# Side-chain replacements in a minibinder against a Bacteroides leucine-rich repeat protein

The binder covered an exposed β-strand and its flanking loops near the N-terminal end of the target sequence, which came from a Bacteroides leucine-rich repeat domain-containing protein and may represent a single domain. All structures and binding effects described here were predicted by computation, and none was measured.

Target sequence: MIGCKYVTCTSLKKVILPQSVETIGDMAFYQCISLEQIELPRNLKKLGDKTFKDCVKLQGITFPEGLVEIPHGCISGCHRINKIVIPKSVIKIGSFNDRYINSTLPNGEYIQKAPAIADFYFKSSTPPSFHRDCYMMNYGGKVHIPKGSITVYYNVIGDKVEYIEE

Starting minibinder, 73 residues: MAKYTFDVYPNEEDPDYIDVVGYDEDGNEVLRAEMARDSYGSLPEQLRAILANMYIPDEEVEASASPIRPRPR

Predicted starting complex, target first:
Amino acid sequence: MIGCKYVTCTSLKKVILPQSVETIGDMAFYQCISLEQIELPRNLKKLGDKTFKDCVKLQGITFPEGLVEIPHGCISGCHRINKIVIPKSVIKIGSFNDRYINSTLPNGEYIQKAPAIADFYFKSSTPPSFHRDCYMMNYGGKVHIPKGSITVYYNVIGDKVEYIEE
Amino acid sequence: MAKYTFDVYPNEEDPDYIDVVGYDEDGNEVLRAEMARDSYGSLPEQLRAILANMYIPDEEVEASASPIRPRPR
Repeated sequence: MIGCKYVTCTSLKKVILPQSVETIGDMAFYQCISLEQIELPRNLKKLGDKTFKDCVKLQGITFPEGLVEIPHGCISGCHRINKIVIPKSVIKIGSFNDRYINSTLPNGEYIQKAPAIADFYFKSSTPPSFHRDCYMMNYGGKVHIPKGSITVYYNVIGDKVEYIEE
Repeated sequence: MAKYTFDVYPNEEDPDYIDVVGYDEDGNEVLRAEMARDSYGSLPEQLRAILANMYIPDEEVEASASPIRPRPR
């Protein structure tokens, strides 16, 4: 991240944000390499680009209902996340990962990793719009969608993923 | 300049960790965290960066931390 002036928080293990928080800025938890847990506020309306990029120990994240967009690179480099739930309110998705994660971490470690294998769970019968470079198939997991929605999801995501109707 | 203060406590489950609670100038809670105990010396600097990105991007931010306070146990 060229030009970032902020020191990354490398000792942060768990974070709880007050429920009144509605916006989290770009790169707020960028390279928080010890972060294992975060509780996002229920009233969150906006996440910044790359908010949790390279949180290499982050075990999961719950996107709260009411969030409208999952922005670019938001969980890029979070290779321990194997389940991604997309709430009904999300209508726009930027990207979930790069094709390869190439980062020098604050402890000097260089990482070059393929995306983690993760399943996606879409709660809405209406798919969100995806950035054309989302590359969701690179995760290698399955795409879980509501019963009866496979045609609309196939038209948006395509045939390179396995769908599970639930 | 935005100023934040942090109250610091021993973690109840693991003595290698501390709990921190951050407050703004009006006394509103802005953050709770668990952090490695050996990071206490750099705590204000590490948390200042996160708070600036969350609440006041590009604005100058100051942070201070209490001594590690005893918990009632």

In the starting model, binder strand 3 paired with the target through backbone hydrogen bonds from R32, E34 and A36 to target I16, K14, K13 and S11. Binder helix 1 lay across target V7, C9, L17, V21, A28 and F29. Each variant made one replacement in the best design so far and was compared with that design. Residues belong to the binder unless marked as the target's.

## 1. A36N

A36, in strand 3, shared a backbone hydrogen bond with target S11. Its replacement by asparagine left predicted binding about the same and was not kept. The bond persisted, probably because it needed no particular side chain, and I50 gained contact with target L12.

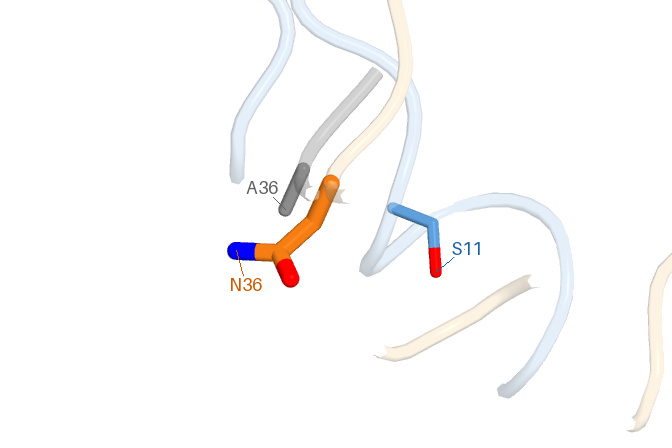
A36N beside target S11, with the old side chain in gray, the new one in orange and target residues in blue. The close-ups each come from a single predicted structure, whose polar contacts are dashed; some don't hold up in repeat predictions, and the text doesn't count them.

## 2. A49S

A49, in helix 1, rested against target V7. The serine variant was superior by the score and became the best design so far. S49 hydrogen-bonded to the backbone of target V7, and both S49 and R48 now contacted target Y6. The gain plausibly came from placing a small hydroxyl group within reach of exposed loop backbone.

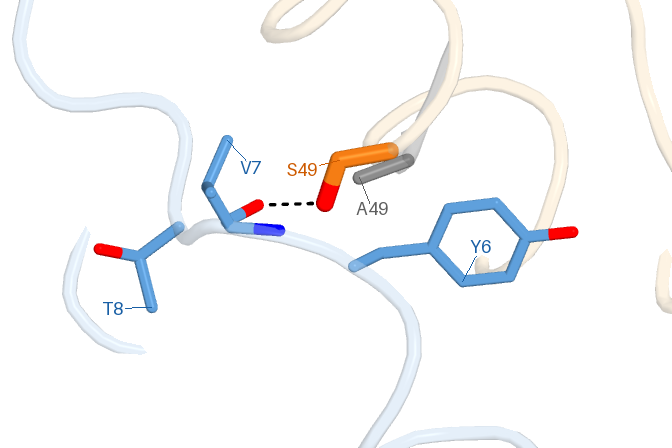
A49S with target Y6, V7 and T8.

## 3. I50H

In the design carrying A49S, I50 of helix 1 sat against target C9, L12 and F29. Histidine was predicted to impair binding severely. It kept those neighbors and bonded to the backbone of target A28, but Q46 lost its bonds to the backbone of target T10 and S11, as did M54 with target G25. A bulky polar ring probably fitted this hydrophobic patch poorly and disturbed the helix's seating.

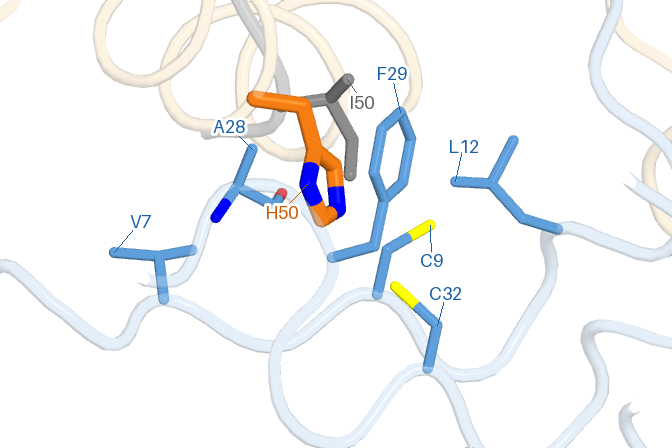
I50H among target C9, L12, A28 and F29.

## 4. L47I

L47, in helix 1, had no persistent contact with the target. The isoleucine variant was inferior by the score. I47 made no lasting contact either, so the interface offered no explanation; a β-branched side chain may have suited this part of the binder's helix less well.

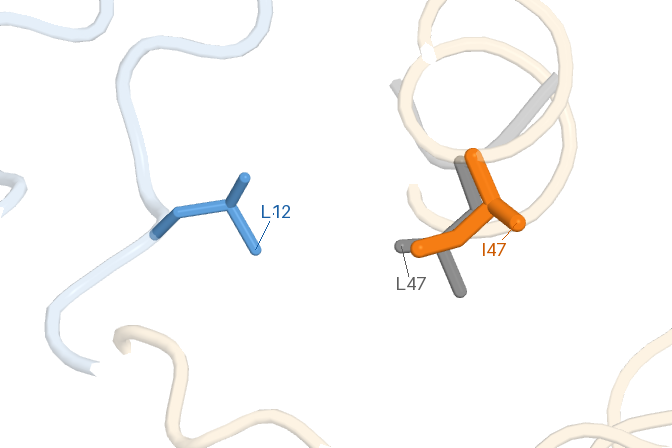
L47I near target L12.

## 5. N53A

N53, in helix 1, leaned on target A28. Shortening it to alanine made no appreciable difference by the score, and asparagine was retained. A53 still touched target A28 and formed a backbone hydrogen bond with target G25, while M54 lost its own. The side-chain amide therefore appeared dispensable.

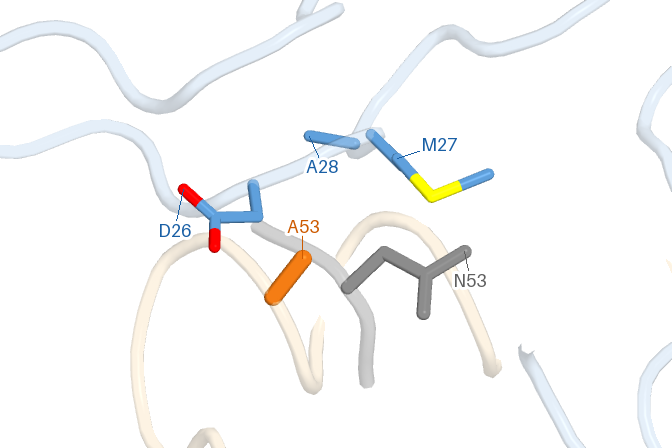
N53A with target D26, M27 and A28.

## 6. E60M

Loop residue E60 formed a salt bridge with target K5. With methionine in its place, predicted binding was essentially unchanged, and the variant was set aside. M60 only grazed target K5 and Y6. The lost salt bridge had presumably contributed little, as is common for ion pairs exposed to water.

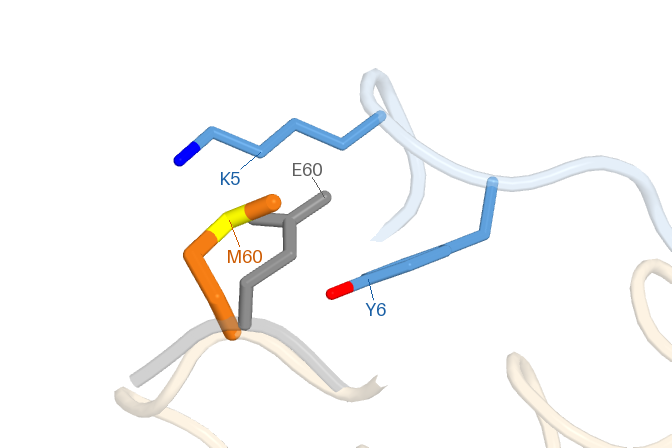
E60M near target K5 and Y6.

## 7. Q46N

Q46, in helix 1, lay against target C9 and hydrogen-bonded to the backbone of target T10 and S11 and to the latter's side chain. Asparagine was predicted to impair binding. N46 kept only the contact with target C9; elsewhere, R48 and S49 left target Y6, and M54 left target I24. One methylene shorter, the amide apparently could not reach its partners.

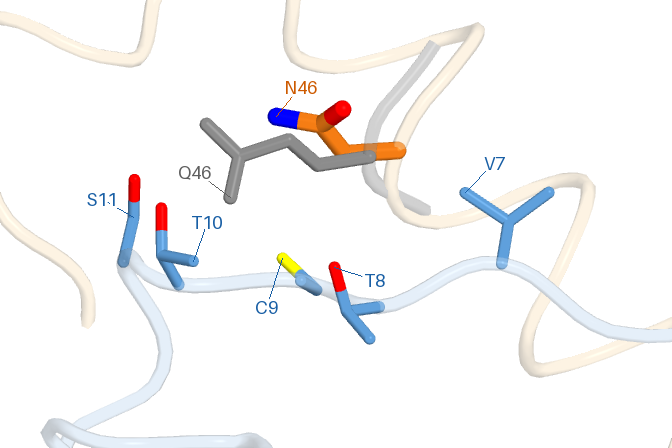
Q46N alongside the target loop from V7 to S11.

## 8. E29R

E29, in a binder loop, made only glancing contact with target P18. Reversing its charge with arginine gave a variant that was inferior by the score. R29 remained just as peripheral, so direct contacts did not account for the result. Longer-range electrostatics or an effect within the binder may have been responsible.

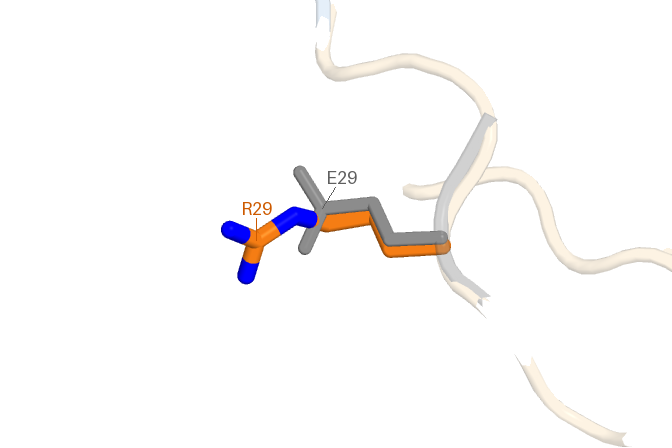
E29R, with no target residue close enough to be drawn.

## 9. N53D

N53, the helix 1 neighbor of target A28, was next replaced by aspartate. The variant was about level with the best design so far and was not adopted. Like alanine, D53 touched target A28 and shared a backbone hydrogen bond with target G25, suggesting that this position tolerated a negative charge as well as a smaller side chain.

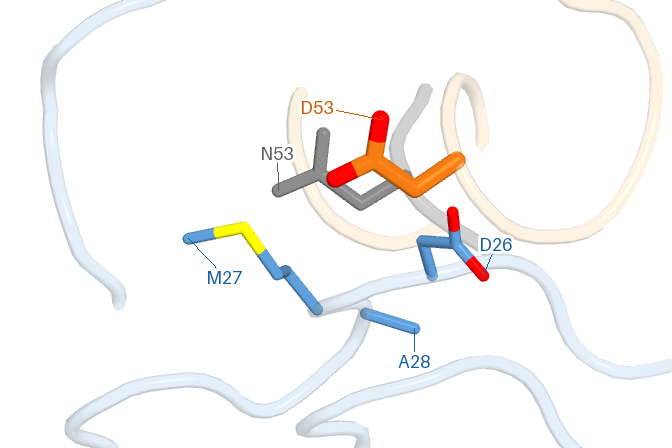
N53D with target D26, M27 and A28.

## 10. L31H

L31, in strand 3, lightly brushed target V15, I16, L17 and P18. The histidine variant was far inferior by the score. It could not be placed reliably on the target, so no new contacts could be assigned. A polar ring may have been unsuitable beside this hydrophobic stretch, or may have unsettled the binder's strand.

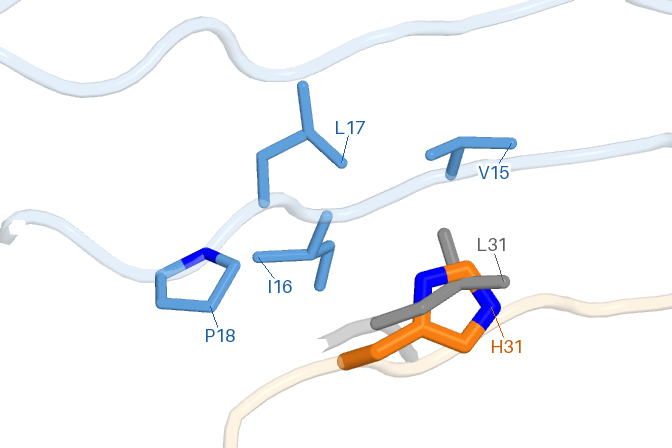
L31H laid onto the earlier design's pose, with target V15, I16, L17 and P18.

## 11. L31W

The same leucine, loosely adjoining target V15 to P18, was replaced by tryptophan. A large impairment of binding was predicted. W31 pressed against target L12, V15, L17 and F29, and R32, A33 and A36 also gained contacts. However, Q46 lost its bonds to the backbone of target T10 and S11, and R48 left target Y6. The large ring probably wedged into the interface at the helix's expense, a cost the added packing did not repay.

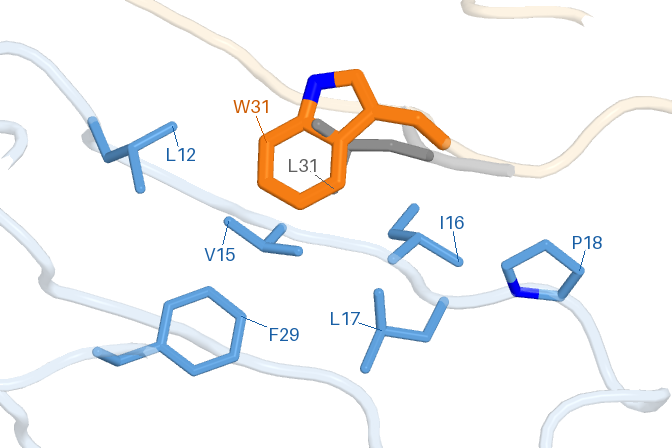
L31W among target L12, V15, L17 and F29.

## 12. R48E

R48, in helix 1, lay against target Y6. Glutamate was inferior by the score. E48 had no lasting contact with the target, and S49 shifted its packing from target Y6 to target V7, although N53 now met the tyrosine. Arginine's long, positively charged side chain probably suited the aromatic ring better than a carboxylate did.

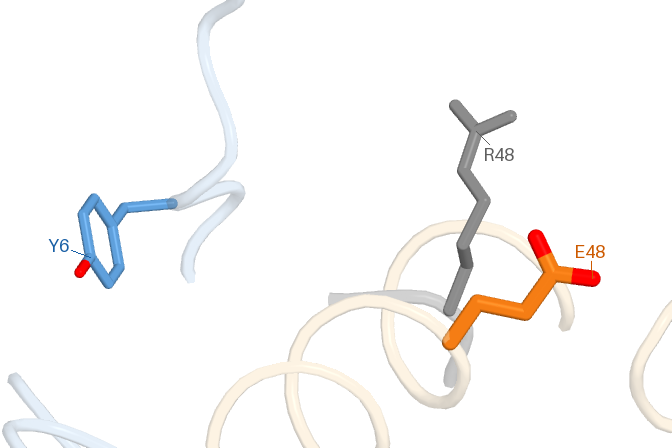
R48E beside target Y6.

## 13. E29S

Loop residue E29, at the fringe of target P18, was replaced by serine. This was predicted to impair binding. S29 likewise only skimmed the proline, and M54 lost its backbone bond with target G25, a distant change with no clear link to the replacement. Since arginine and serine both removed a negative charge, that charge may have been useful, though the contacts did not show how.

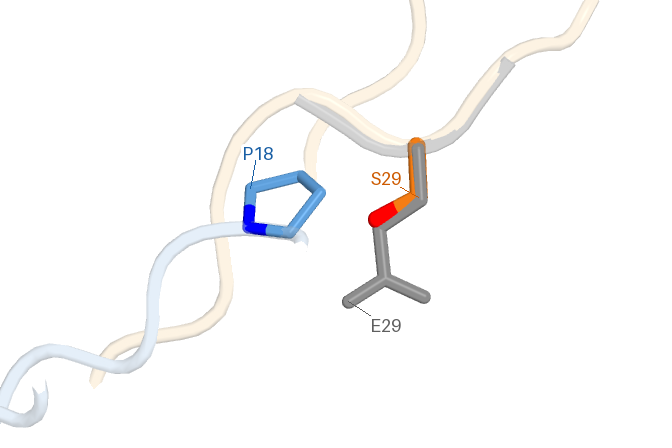
E29S near target P18.

## 14. I50V

I50, in helix 1, contacted target C9, L12 and F29. Trimming it to valine was predicted to improve binding, and the variant, carrying A49S+I50V, became the best design so far. V50 stayed against target C9 and F29 but no longer reached target L12. A smaller side chain that remained hydrophobic may have let the helix settle more comfortably.

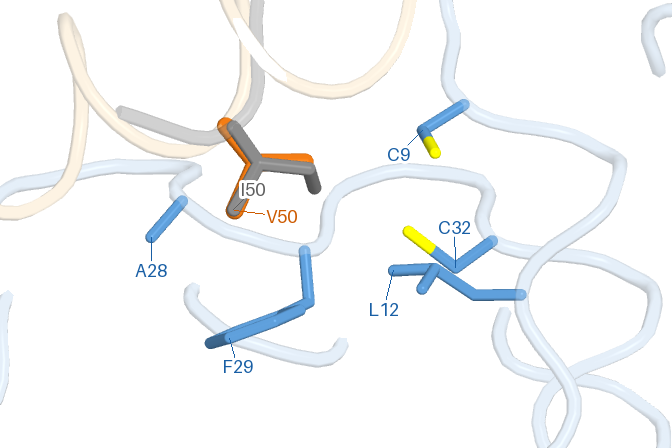
I50V among target C9, L12, A28 and F29.

## 15. M54V

M54, in helix 1, spread across target L17, V21, I24, A28 and F29 and shared a backbone hydrogen bond with target G25. Valine was roughly equivalent by the score, and methionine stayed. V54 retained only target L17, I24 and F29, suggesting that covering these hydrophobic residues was the main job of the position.

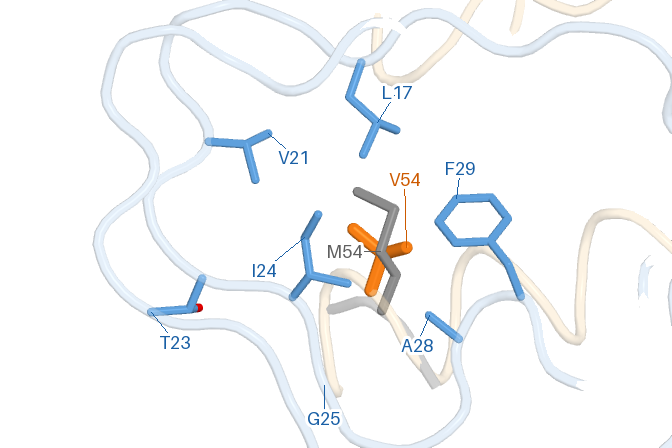
M54V with target L17, V21, I24, G25, A28 and F29.

## 16. S39A

S39, in a binder loop, scarcely reached target S11. Alanine had no evident effect on predicted binding and was not carried forward. A39 made the same marginal contact, so the serine hydroxyl seemed to add little to the interface.

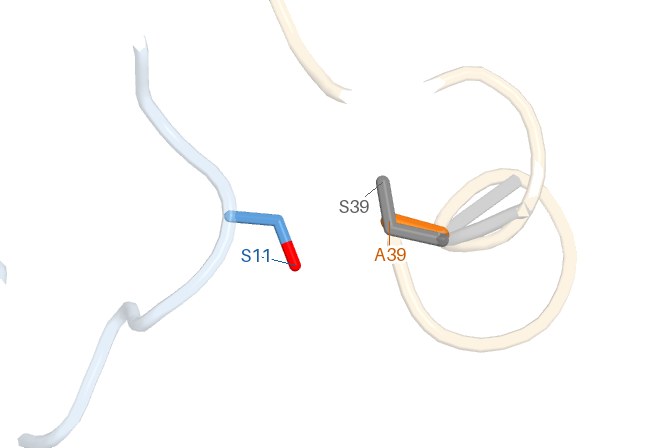
S39A near target S11.

## 17. V50M

V50, in helix 1, sat against target C9 and F29. The methionine variant was inferior by the score. M50 kept only target F29, and I56 lost contact with target G25, although S49 gained packing against target V7. Together with histidine and isoleucine, this suggested that the site had limited room and preferred a compact nonpolar group.

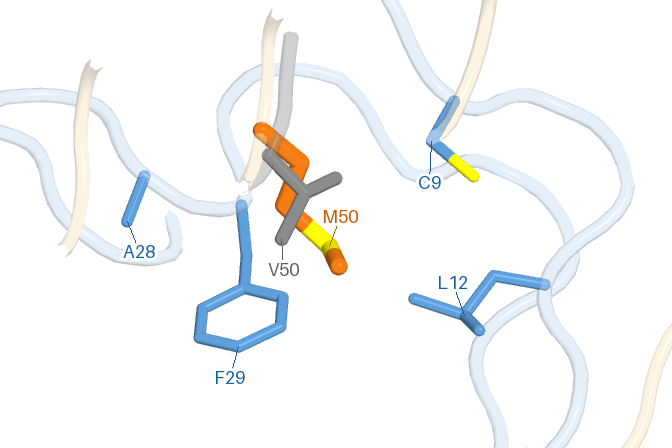
V50M among target C9, L12, A28 and F29.

## 18. M54D

M54, which covered the hydrophobic patch around target L17, I24 and F29, was replaced by aspartate. Predicted binding was greatly impaired. The binder shifted on the target, leaving D54 near the like charge of target D26, while N53, Y55 and I56 lost their contacts with target A28, V21 and G25, respectively. Because valine had been tolerated, the likely cause was the cost of burying a carboxylate on a nonpolar surface.

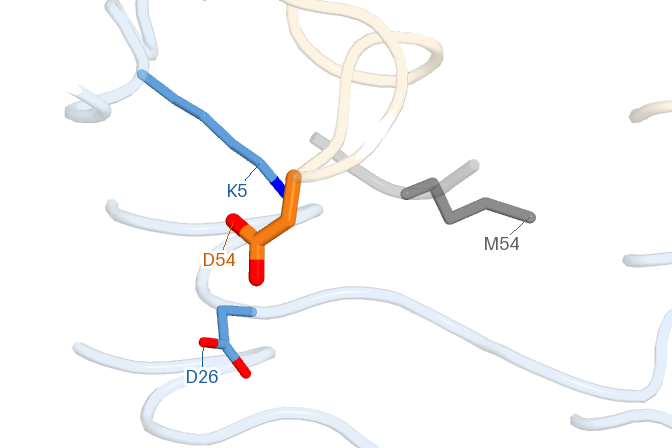
M54D with the old binder laid onto the new pose, showing target K5 and D26.

## Final design

The best design overall was A49S+I50V. It was far superior to the starting design by the score, and its interface was predicted with confidence.

Final sequence: MAKYTFDVYPNEEDPDYIDVVGYDEDGNEVLRAEMARDSYGSLPEQLRSVLANMYIPDEEVEASASPIRPRPR

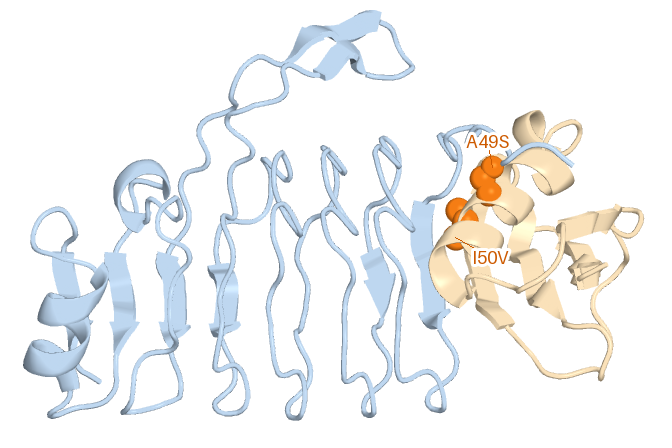
The whole final complex, with the target in pale blue, the binder in pale orange and the side chains changed by A49S+I50V as orange spheres.

## What the predictions favored

The favored interface combined backbone pairing by R32, E34 and A36 with a closely fitted helix 1. Facing the target loop from V7 to S11, the predictions preferred hydrogen-bonding side chains of suitable reach: glutamine at binder position 46 and serine at 49. Facing the hydrophobic surface around target F29, they preferred compact valine at 50 and a nonpolar residue, methionine or valine, at 54.

Leucine at 31 and 47, glutamate at 29 and arginine at 48 were better retained, even though their target contacts were light or varied between models. Positions 36, 39, 53 and 60 accepted the replacements tried.

The predictions disfavored histidine or tryptophan at 31, larger side chains at 50, a shorter amide at 46 and negative charge at 48 or 54. They also argued against adding contacts through sheer bulk when doing so cost Q46 its hydrogen bonds to the target backbone.